Target, Regulator of ribonuclease activity B (possibly a single domain of it): MKDQILLAQQDTQTIIEELLDDGSDPHALYLIEHHISSENFDNLEKVAVEAYKLGYEATDPDEDVDDAGNVVIGFDIVSEVPLDAELINAQIAQIITLTEQFGVNYDGWGTYYEDGSDELYDENQETETIH

Starting binder, a nanobody of 122 residues: QVQLVESGGGLVQAGGSLRLSCAASGLTFRNRIMGWFRQAPGKEREFVAAITSDGTTNYADSVKGRFTISRDNSKNTQYLQMNSLKPEDTAVYYCAADPRVGYSSFFRFDYWGQGTQVTVSS

Folding the sequences together gives this model.
């Protein structure tokens, strides 16, 4: 619980520094995506409702079926914010707390490079997800 | 523009080894989840291996113990070492990347290479 939050927060500053070292724009707003998942969609919806009250948005759900035939559903809780380690770590703690409250998985967070270059066109690609 | 380019495929006898490479431009592999998928003719593309930003690796059951994924951030390249190859390993192998940087156990592979053919003969 507390250990989960600390583990999820421990690398944020290093990740930001390396993103900037790779040329990402330090002054851009970044789409921060926190992925949550569960076999129980109703519990995920409860997290999304509370996240909306806190100023987040939620993405459309995705579904997988595991080897045992269980449906695993997931989506992102998202916001657009400055690239600031304290801010991102506060979000991590906030979202993990909600996921623990409603008994769903916190799968981590990610963001995208912001360098002003051309957007990637995926002309022949499909998205593959692994939970 | 992001581009992933695989190399190292070819024809090999069963029991042999190959090392696949995937070089990236327009995207750094550091702090990203990278992976390999494969597709045999007439079959769905299947997961082979992934490596997370912190170096944790994941493998499909069919390749565990025989394949090793690794990354060299200084060369912006990832590798798939394939040992003890079997005819059923015959496929086009694709390098893939999650476009995100972060801390995640959820993989979303949106960037793909063109593929390299691996053929394992009896």
């Amino acid at each position: 619980m507390k250990d989960q939050i600390l583990l999820a927060q421990q690398d944020t500053q290093t990740i930001i520094e390396e993103l900037l070292d790779d040329g990402s724009d330090p002054h851009a707003l970044y789409l921060i995506e926190h992925h949550i998942s569960s076999e129980n969609f109703d519990n995920l919806e409860k997290v999304a409702v509370e996240a909306y009250k806190l100023g987040y948005e939620a993405t459309d759900p995705d579904e997988d079926v595991d080897d045992a035939g269980n449906v695993v559903i997931g989506f992102d809780i998202v916001s657009e914010v400055p690239l600031d380690a304290e801010l991102i770590n506060a979000q991590i703690a906030q979202i993990i707390t909600l996921t623990e409250q409603f008994g769903v998985n916190y799968d981590g967070w990610g963001t995208y490079y912001e360098d002003g270059s051309d957007e990637l066109y995926d002309e022949n690609q499909e998205t593959e997800t692994i939970h | 523009q992001v581009q992933l380019v695989e190399s190292g495929g070819g024809l090999v006898q069963a029991g042999g080894s190959l090392r696949l490479s995937c070089a990236a431009s327009g995207l750094t592999f550091r702090n990203r989840i990278m992976g390999w998928f494969r597709q045999a003719p007439g079959k769905e593309r299947e997961f082979v291996a992934a490596i997370t930003s912190d170096g944790t690796t994941n493998y499909a059951d069919s390749v565990k113990g025989r394949f090793t994924i690794s990354r060299d951030n200084s060369k912006n390249t990832q590798y798939l070492q394939m040992n003890s190859l079997k005819p059923e390993d015959t496929a086009v192998y694709y390098c893939a990347a999650d476009p995100r940087v972060g801390y995640s156990s959820f993989f979303r592979f949106d960037y793909w290479g063109q593929g390299t053919q691996v053929t394992v003969s009896s």

The site spans a helical patch of the target, including Asp11, Ile15, Glu18 and Asp22, and a neighboring set of strands that carry Glu33, His35, Asp76 and the stretch from Asp107 to Thr111. The surface is rich in acidic side chains. At the outset, the nanobody's CDR1 meets Glu18 and Asp22, while its CDR3 pairs backbone to backbone with the Asp107–Thr111 strand. The later part of CDR3 and several framework residues also hold the target's C-terminal tail, from Gln125 to His131. Residues are numbered sequentially along each chain, without an antibody numbering scheme. None of these binders has been made or assayed; all structures and effects on binding are predictions.

The first step is p.Phe106Val, in CDR3 of the starting design, where the phenyl ring rests against target His35 and the tail residues Thr129 and His131. The modelled interface deteriorates. Valine still touches His35, but exchanges the tail for target Asp64 and Asp107, and the nanobody shifts so that its Asn58 and Ser105 reach target Asp67. A short, branched side chain probably cannot span the space that the ring fills. The starting design remains the current lead.

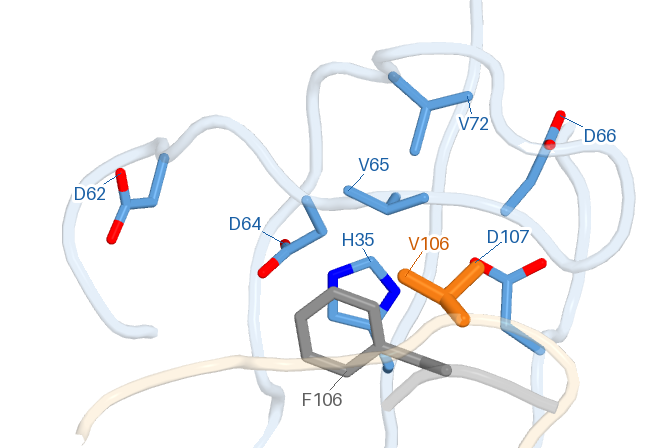
The site of p.Phe106Val, with the old side chain in gray, the new one in orange, and target residues such as His35, Asp64 and Asp107 in blue. Here and below, any dashes link polar atoms that lie close in one sampled model; the text follows the consensus of the predictions, so the two can differ.

Next, p.Asp110Ala removes a CDR3 carboxylate that lies against target Thr127 and hydrogen-bonds to it. The mutation is predicted to be neutral. Alanine touches target Tyr121 instead, and the binder's framework Arg45 gains a salt bridge to target Glu128. The tail appears to have alternative ways of settling against the nanobody. The mutation is not kept.

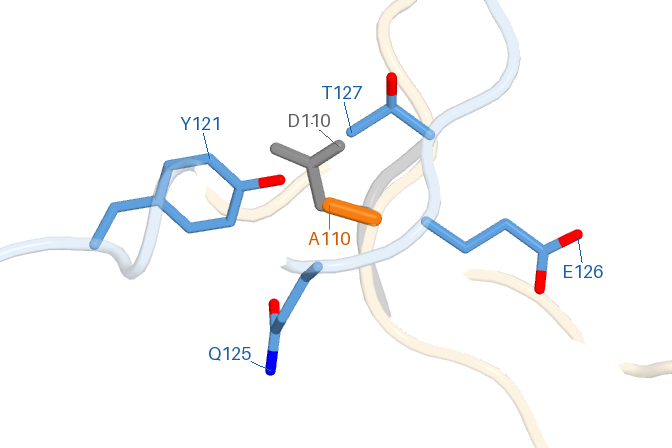
The p.Asp110Ala mutation beside target Tyr121, Gln125, Glu126 and Thr127.

With p.Phe106Tyr, a hydroxyl is added to the ring that contacts target His35, Thr129 and His131. This is predicted to weaken binding. Tyrosine keeps both histidines and touches target Asp107, but neither it nor binder Arg108 now rests on Thr129. The hydroxyl gains no hydrogen bond to the target, so its extra length and polarity may be a cost without a return. Phenylalanine stays.

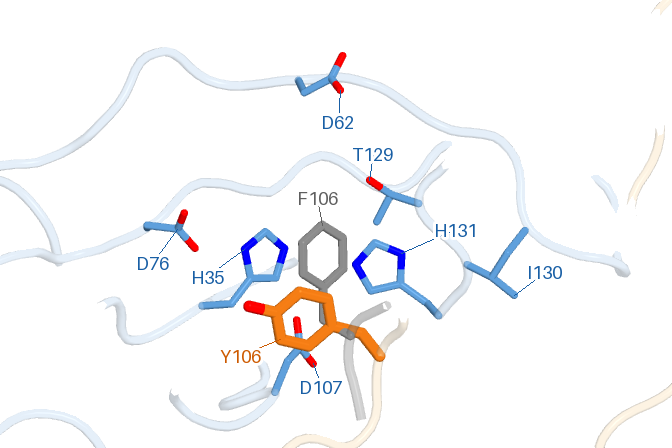
A close-up of p.Phe106Tyr with target His35, Asp107, Thr129 and His131.

The mutation p.Met34Val alters a CDR1 residue that has no lasting contact with the target. The modelled interface improves. Valine makes no such contact either, but the nearby binder residue Arg30 gains a salt bridge to target Glu18. This position usually points into a nanobody's core, so a compact, β-branched residue may adjust how CDR1 is presented to the helix, although that is only an inference. The Val34 variant becomes the current lead.

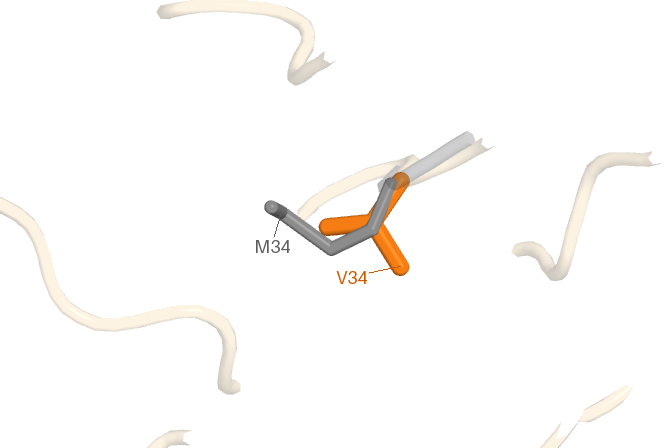
The p.Met34Val mutation, with no target residue near enough to be drawn.

At the end of CDR3, p.Tyr111Lys replaces a ring that only grazes target Gln125. The mutation is predicted to be strongly deleterious. Lysine finds no stable partner, and contacts change far from it: binder Arg30 loses target Glu18 and binder Val101 no longer nestles against target Thr111, despite some new contacts by binder Asn31 and Tyr103. The tyrosine's own faint contact cannot explain so large an effect. It may instead support the shape of CDR3, and it is retained.

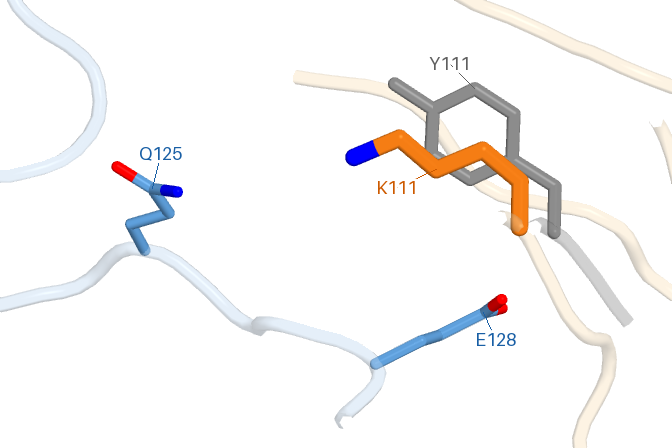
The p.Tyr111Lys mutation near target Gln125 and Glu128.

The following step, p.Ser105Gly, concerns a CDR3 serine that hydrogen-bonds to the backbone of target Asp107 through both its own backbone and its hydroxyl. Predicted binding diminishes sharply. Glycine preserves only the bond between backbones. Binder Ser104 also loses its hydrogen bond to Asp107, and binder Arg100 its salt bridge to target Glu33. Removing the hydroxyl while adding flexibility probably loosens the whole segment that lies along the target strand. The current lead is unchanged.

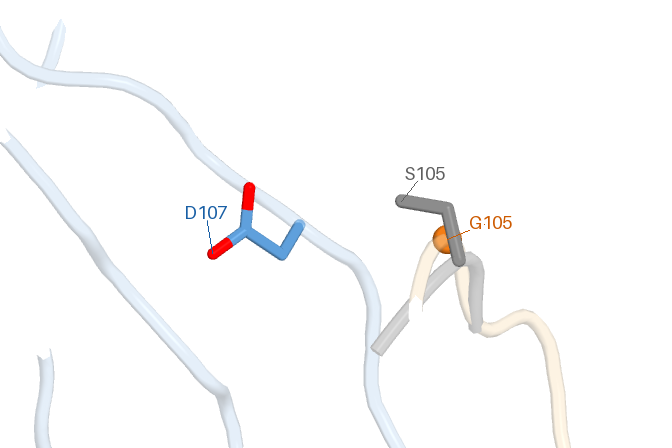
The p.Ser105Gly mutation opposite target Asp107.

The mutation p.Phe106Tyr now returns in the Val34 background, where the ring still lies against target His35, Thr129 and His131. Here the modelled interface deteriorates markedly. Tyrosine keeps those same partners, and binder Arg108 gains a hydrogen bond to target Tyr112. However, the salt bridge from binder Arg30 to target Glu18 disappears, as do the contacts of binder Val101 with target Ile15 and binder Tyr103 with target Trp109. Accommodating the hydroxyl may strain the fit elsewhere, and the mutation is set aside.

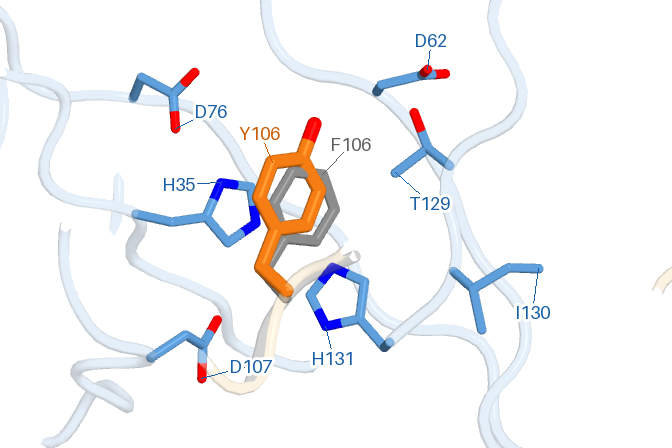
The p.Phe106Tyr mutation in the Val34 background, among target His35, Thr129, Ile130 and His131.

In p.Arg100Asn, the residue replaced is a CDR3 arginine that forms a salt bridge with target Glu33 and lies over target Gly110 and Tyr112. The mutation is predicted to weaken binding greatly. The variant has no reliably modelled placement, so no new contacts can be assigned. Asparagine is polar but short and uncharged, and it presumably cannot supply the reach and charge that suit this acidic patch. Arginine stays.

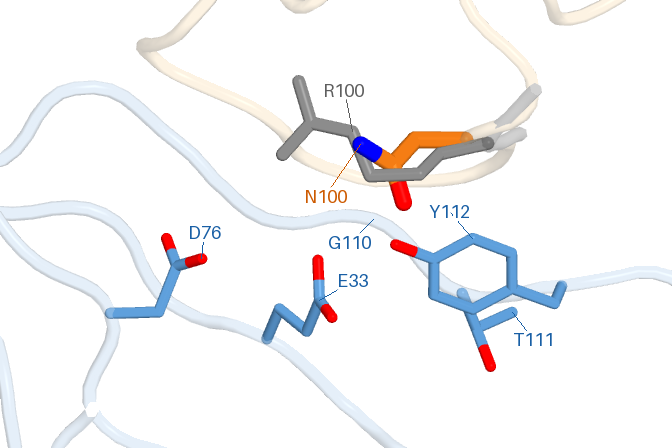
The p.Arg100Asn variant laid onto the earlier design's pose, with target Glu33, Asp76, Gly110 and Tyr112.

With p.Phe106Ile, an aliphatic side chain takes the place of the ring that touches target His35, Thr129 and His131. The predicted effect is deleterious. Isoleucine contacts His35 and target Asp107 but neither tail residue. Binder Arg100 also loses target Gly110, and binder Ser104 its hydrogen bond to Asp107. As with valine, hydrophobicity alone seems insufficient without the flat shape of the ring. The current lead stands.

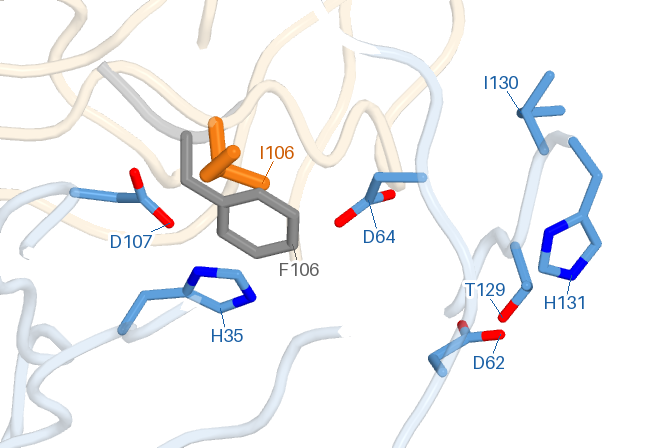
A view of p.Phe106Ile with target His35, Asp107, Thr129 and His131.

The mutation p.Arg100Val puts a small hydrophobic residue where arginine pairs with target Glu33 and covers target Gly110 and Tyr112. A large loss of binding is predicted. Again the complex cannot be modelled with confidence. Since a polar and a nonpolar replacement fare alike, the likely requirement is a long, positively charged side chain, though these variants cannot separate length from charge. Valine is not adopted.

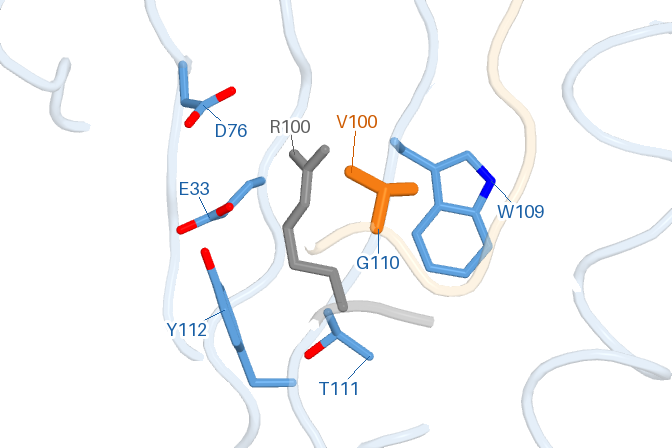
The p.Arg100Val mutation with target Glu33, Asp76, Gly110 and Tyr112.

Further along CDR3, p.Tyr103Arg replaces a ring that rests on target Ala8 and Trp109, at a position whose backbone hydrogen-bonds to that of Trp109. This mutation is predicted to boost binding. Arginine keeps the backbone bond, lies against target Asp11 and Ile15, and forms a salt bridge with Asp11. It probably succeeds by offering a long stem for contact with the helix and a positive tip for a carboxylate that tyrosine left unused. The current lead now carries Val34 and Arg103.

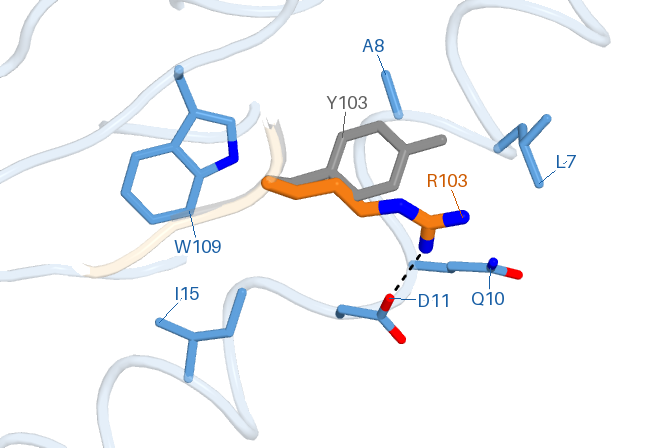
The p.Tyr103Arg mutation among target Ala8, Asp11, Ile15 and Trp109.

In this new background, p.Asp110Ala again removes the side chain that touches and hydrogen-bonds to target Thr127. Predicted binding is essentially unchanged. Alanine merely brushes target Gln125, Glu126 and Thr127. The similar result in both backgrounds suggests that this hydrogen bond to the tail contributes little, and Asp110 is left in place.

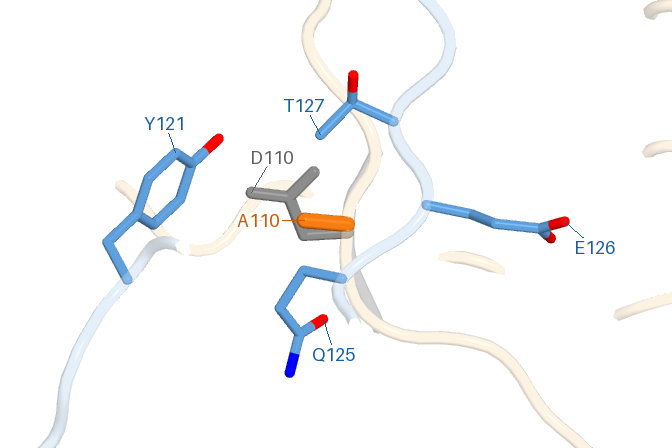
The p.Asp110Ala mutation in the Val34 and Arg103 background, beside target Gln125, Glu126 and Thr127.

The next step is p.Ser104Asn, at a CDR3 serine that hydrogen-bonds to the backbone of target Asp107 and touches target Gly108. The modelled interface neither improves nor deteriorates appreciably. Asparagine gives up the hydrogen bond but contacts both Gly108 and target Trp109, and the added contact may offset the loss. The current lead keeps its serine.

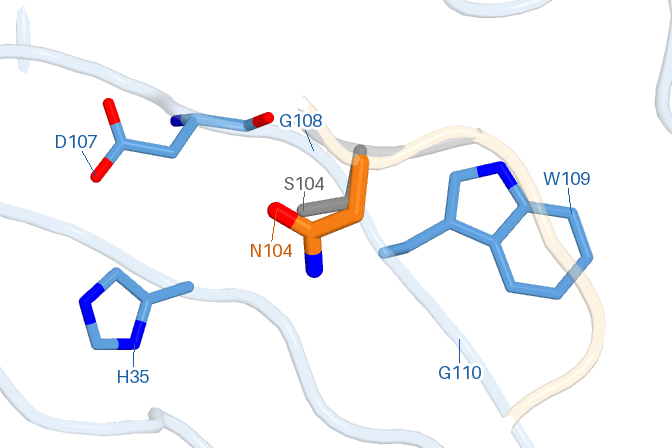
A close-up of p.Ser104Asn along target Asp107, Gly108 and Trp109.

The mutation p.Phe106Leu replaces a ring that, in the current lead, lies against target His35, Thr129, Ile130 and His131. It is predicted to diminish binding severely. Leucine leaves all of these for target Asp64, Asp66, Val72 and Asp107, and the nanobody shifts. Its Phe47 and Asn58 reach target Gly69 and Asp67, while its Thr28 and Arg30 lose contacts with target Asp22 and Glu18. The phenyl ring seems to help set the position of the whole binder, and it is retained.

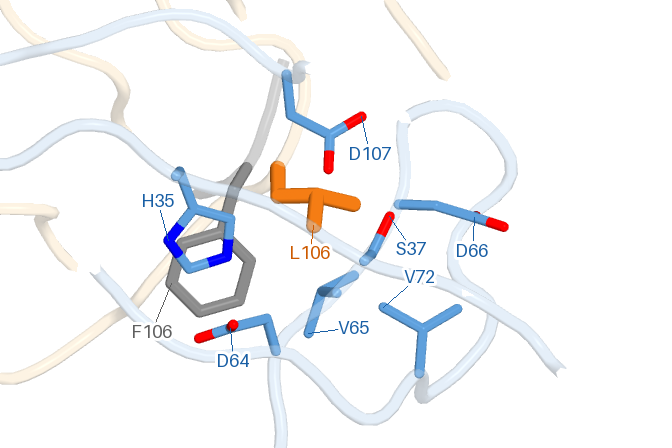
The p.Phe106Leu mutation with target His35, Asp64, Asp66, Val72 and Asp107.

With p.Arg108Tyr, CDR3 gives up an arginine that forms salt bridges with target Glu33 and Asp76 and touches target Thr127 and Thr129. The predicted effect is neutral. Tyrosine contacts only Thr127, and binder Asp110 loses its hydrogen bond to that residue. The contacts do not explain why these losses cost so little, although binder Arg100 may already provide the charge that matters most near Glu33. The mutation is not carried forward.

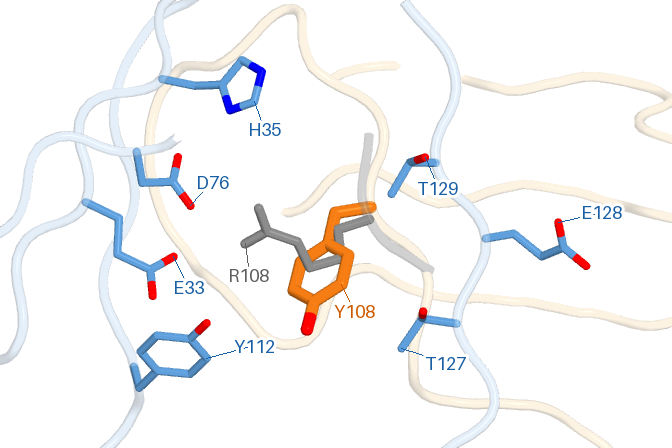
The p.Arg108Tyr mutation near target Glu33, Asp76, Thr127 and Thr129.

Back in CDR1, p.Ile33Ala shortens a side chain that makes no persistent contact with the target. The mutation is predicted to be beneficial. Alanine does not engage the target either, but the nanobody shifts, and its framework residues Phe37 and Arg45 let go of target Glu128. These losses do not account for the gain; possibly the smaller residue gives the loops room to settle differently. Ala33 joins the current lead.

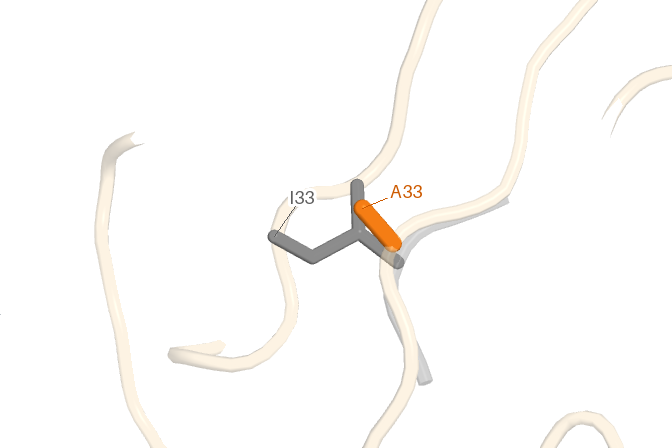
The p.Ile33Ala mutation, with no target residue within drawing range.

The best design overall is p.Ile33Ala + p.Met34Val + p.Tyr103Arg. It is predicted to bind much more strongly than the starting nanobody, and its interface is modelled with confidence.

Its sequence is: QVQLVESGGGLVQAGGSLRLSCAASGLTFRNRAVGWFRQAPGKEREFVAAITSDGTTNYADSVKGRFTISRDNSKNTQYLQMNSLKPEDTAVYYCAADPRVGRSSFFRFDYWGQGTQVTVSS

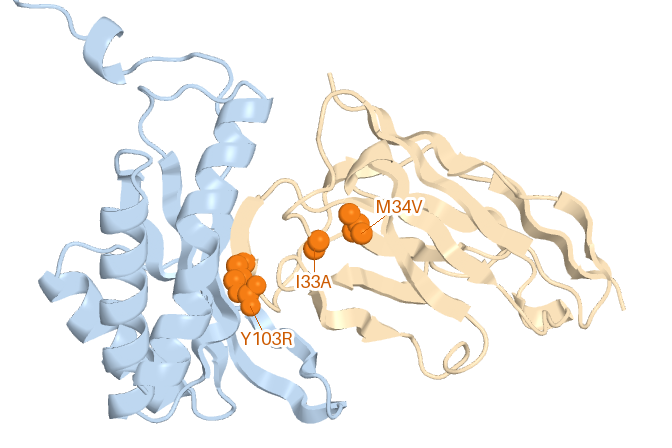
The whole final complex, with the target in pale blue, the binder in pale orange, and the side chains that differ from the start as orange spheres.

The predictions favor a binder whose CDR3 pairs its backbone with target Asp107, Trp109 and Thr111, and which places arginines at position 100 for target Glu33 and position 103 for target Asp11. They favor serine at 105 for the backbone of Asp107, and phenylalanine at 106 against target His35, which is joined by target Asp64 in the final model. In CDR1, Thr28, Arg30 and Asn31 meet target Glu18 and Asp22, while the smaller Ala33 and Val34 appear to help indirectly. Binder positions 104, 108 and 110 tolerate the replacements tried, and the final model shows no steady hold on the target's tail.

The predictions disfavor short, uncharged residues at binder position 100, glycine at 105, and tyrosine or branched aliphatic residues at 106. They also disfavor lysine in place of Tyr111, so even on this acidic target, added positive charge is favored only where it finds a partner.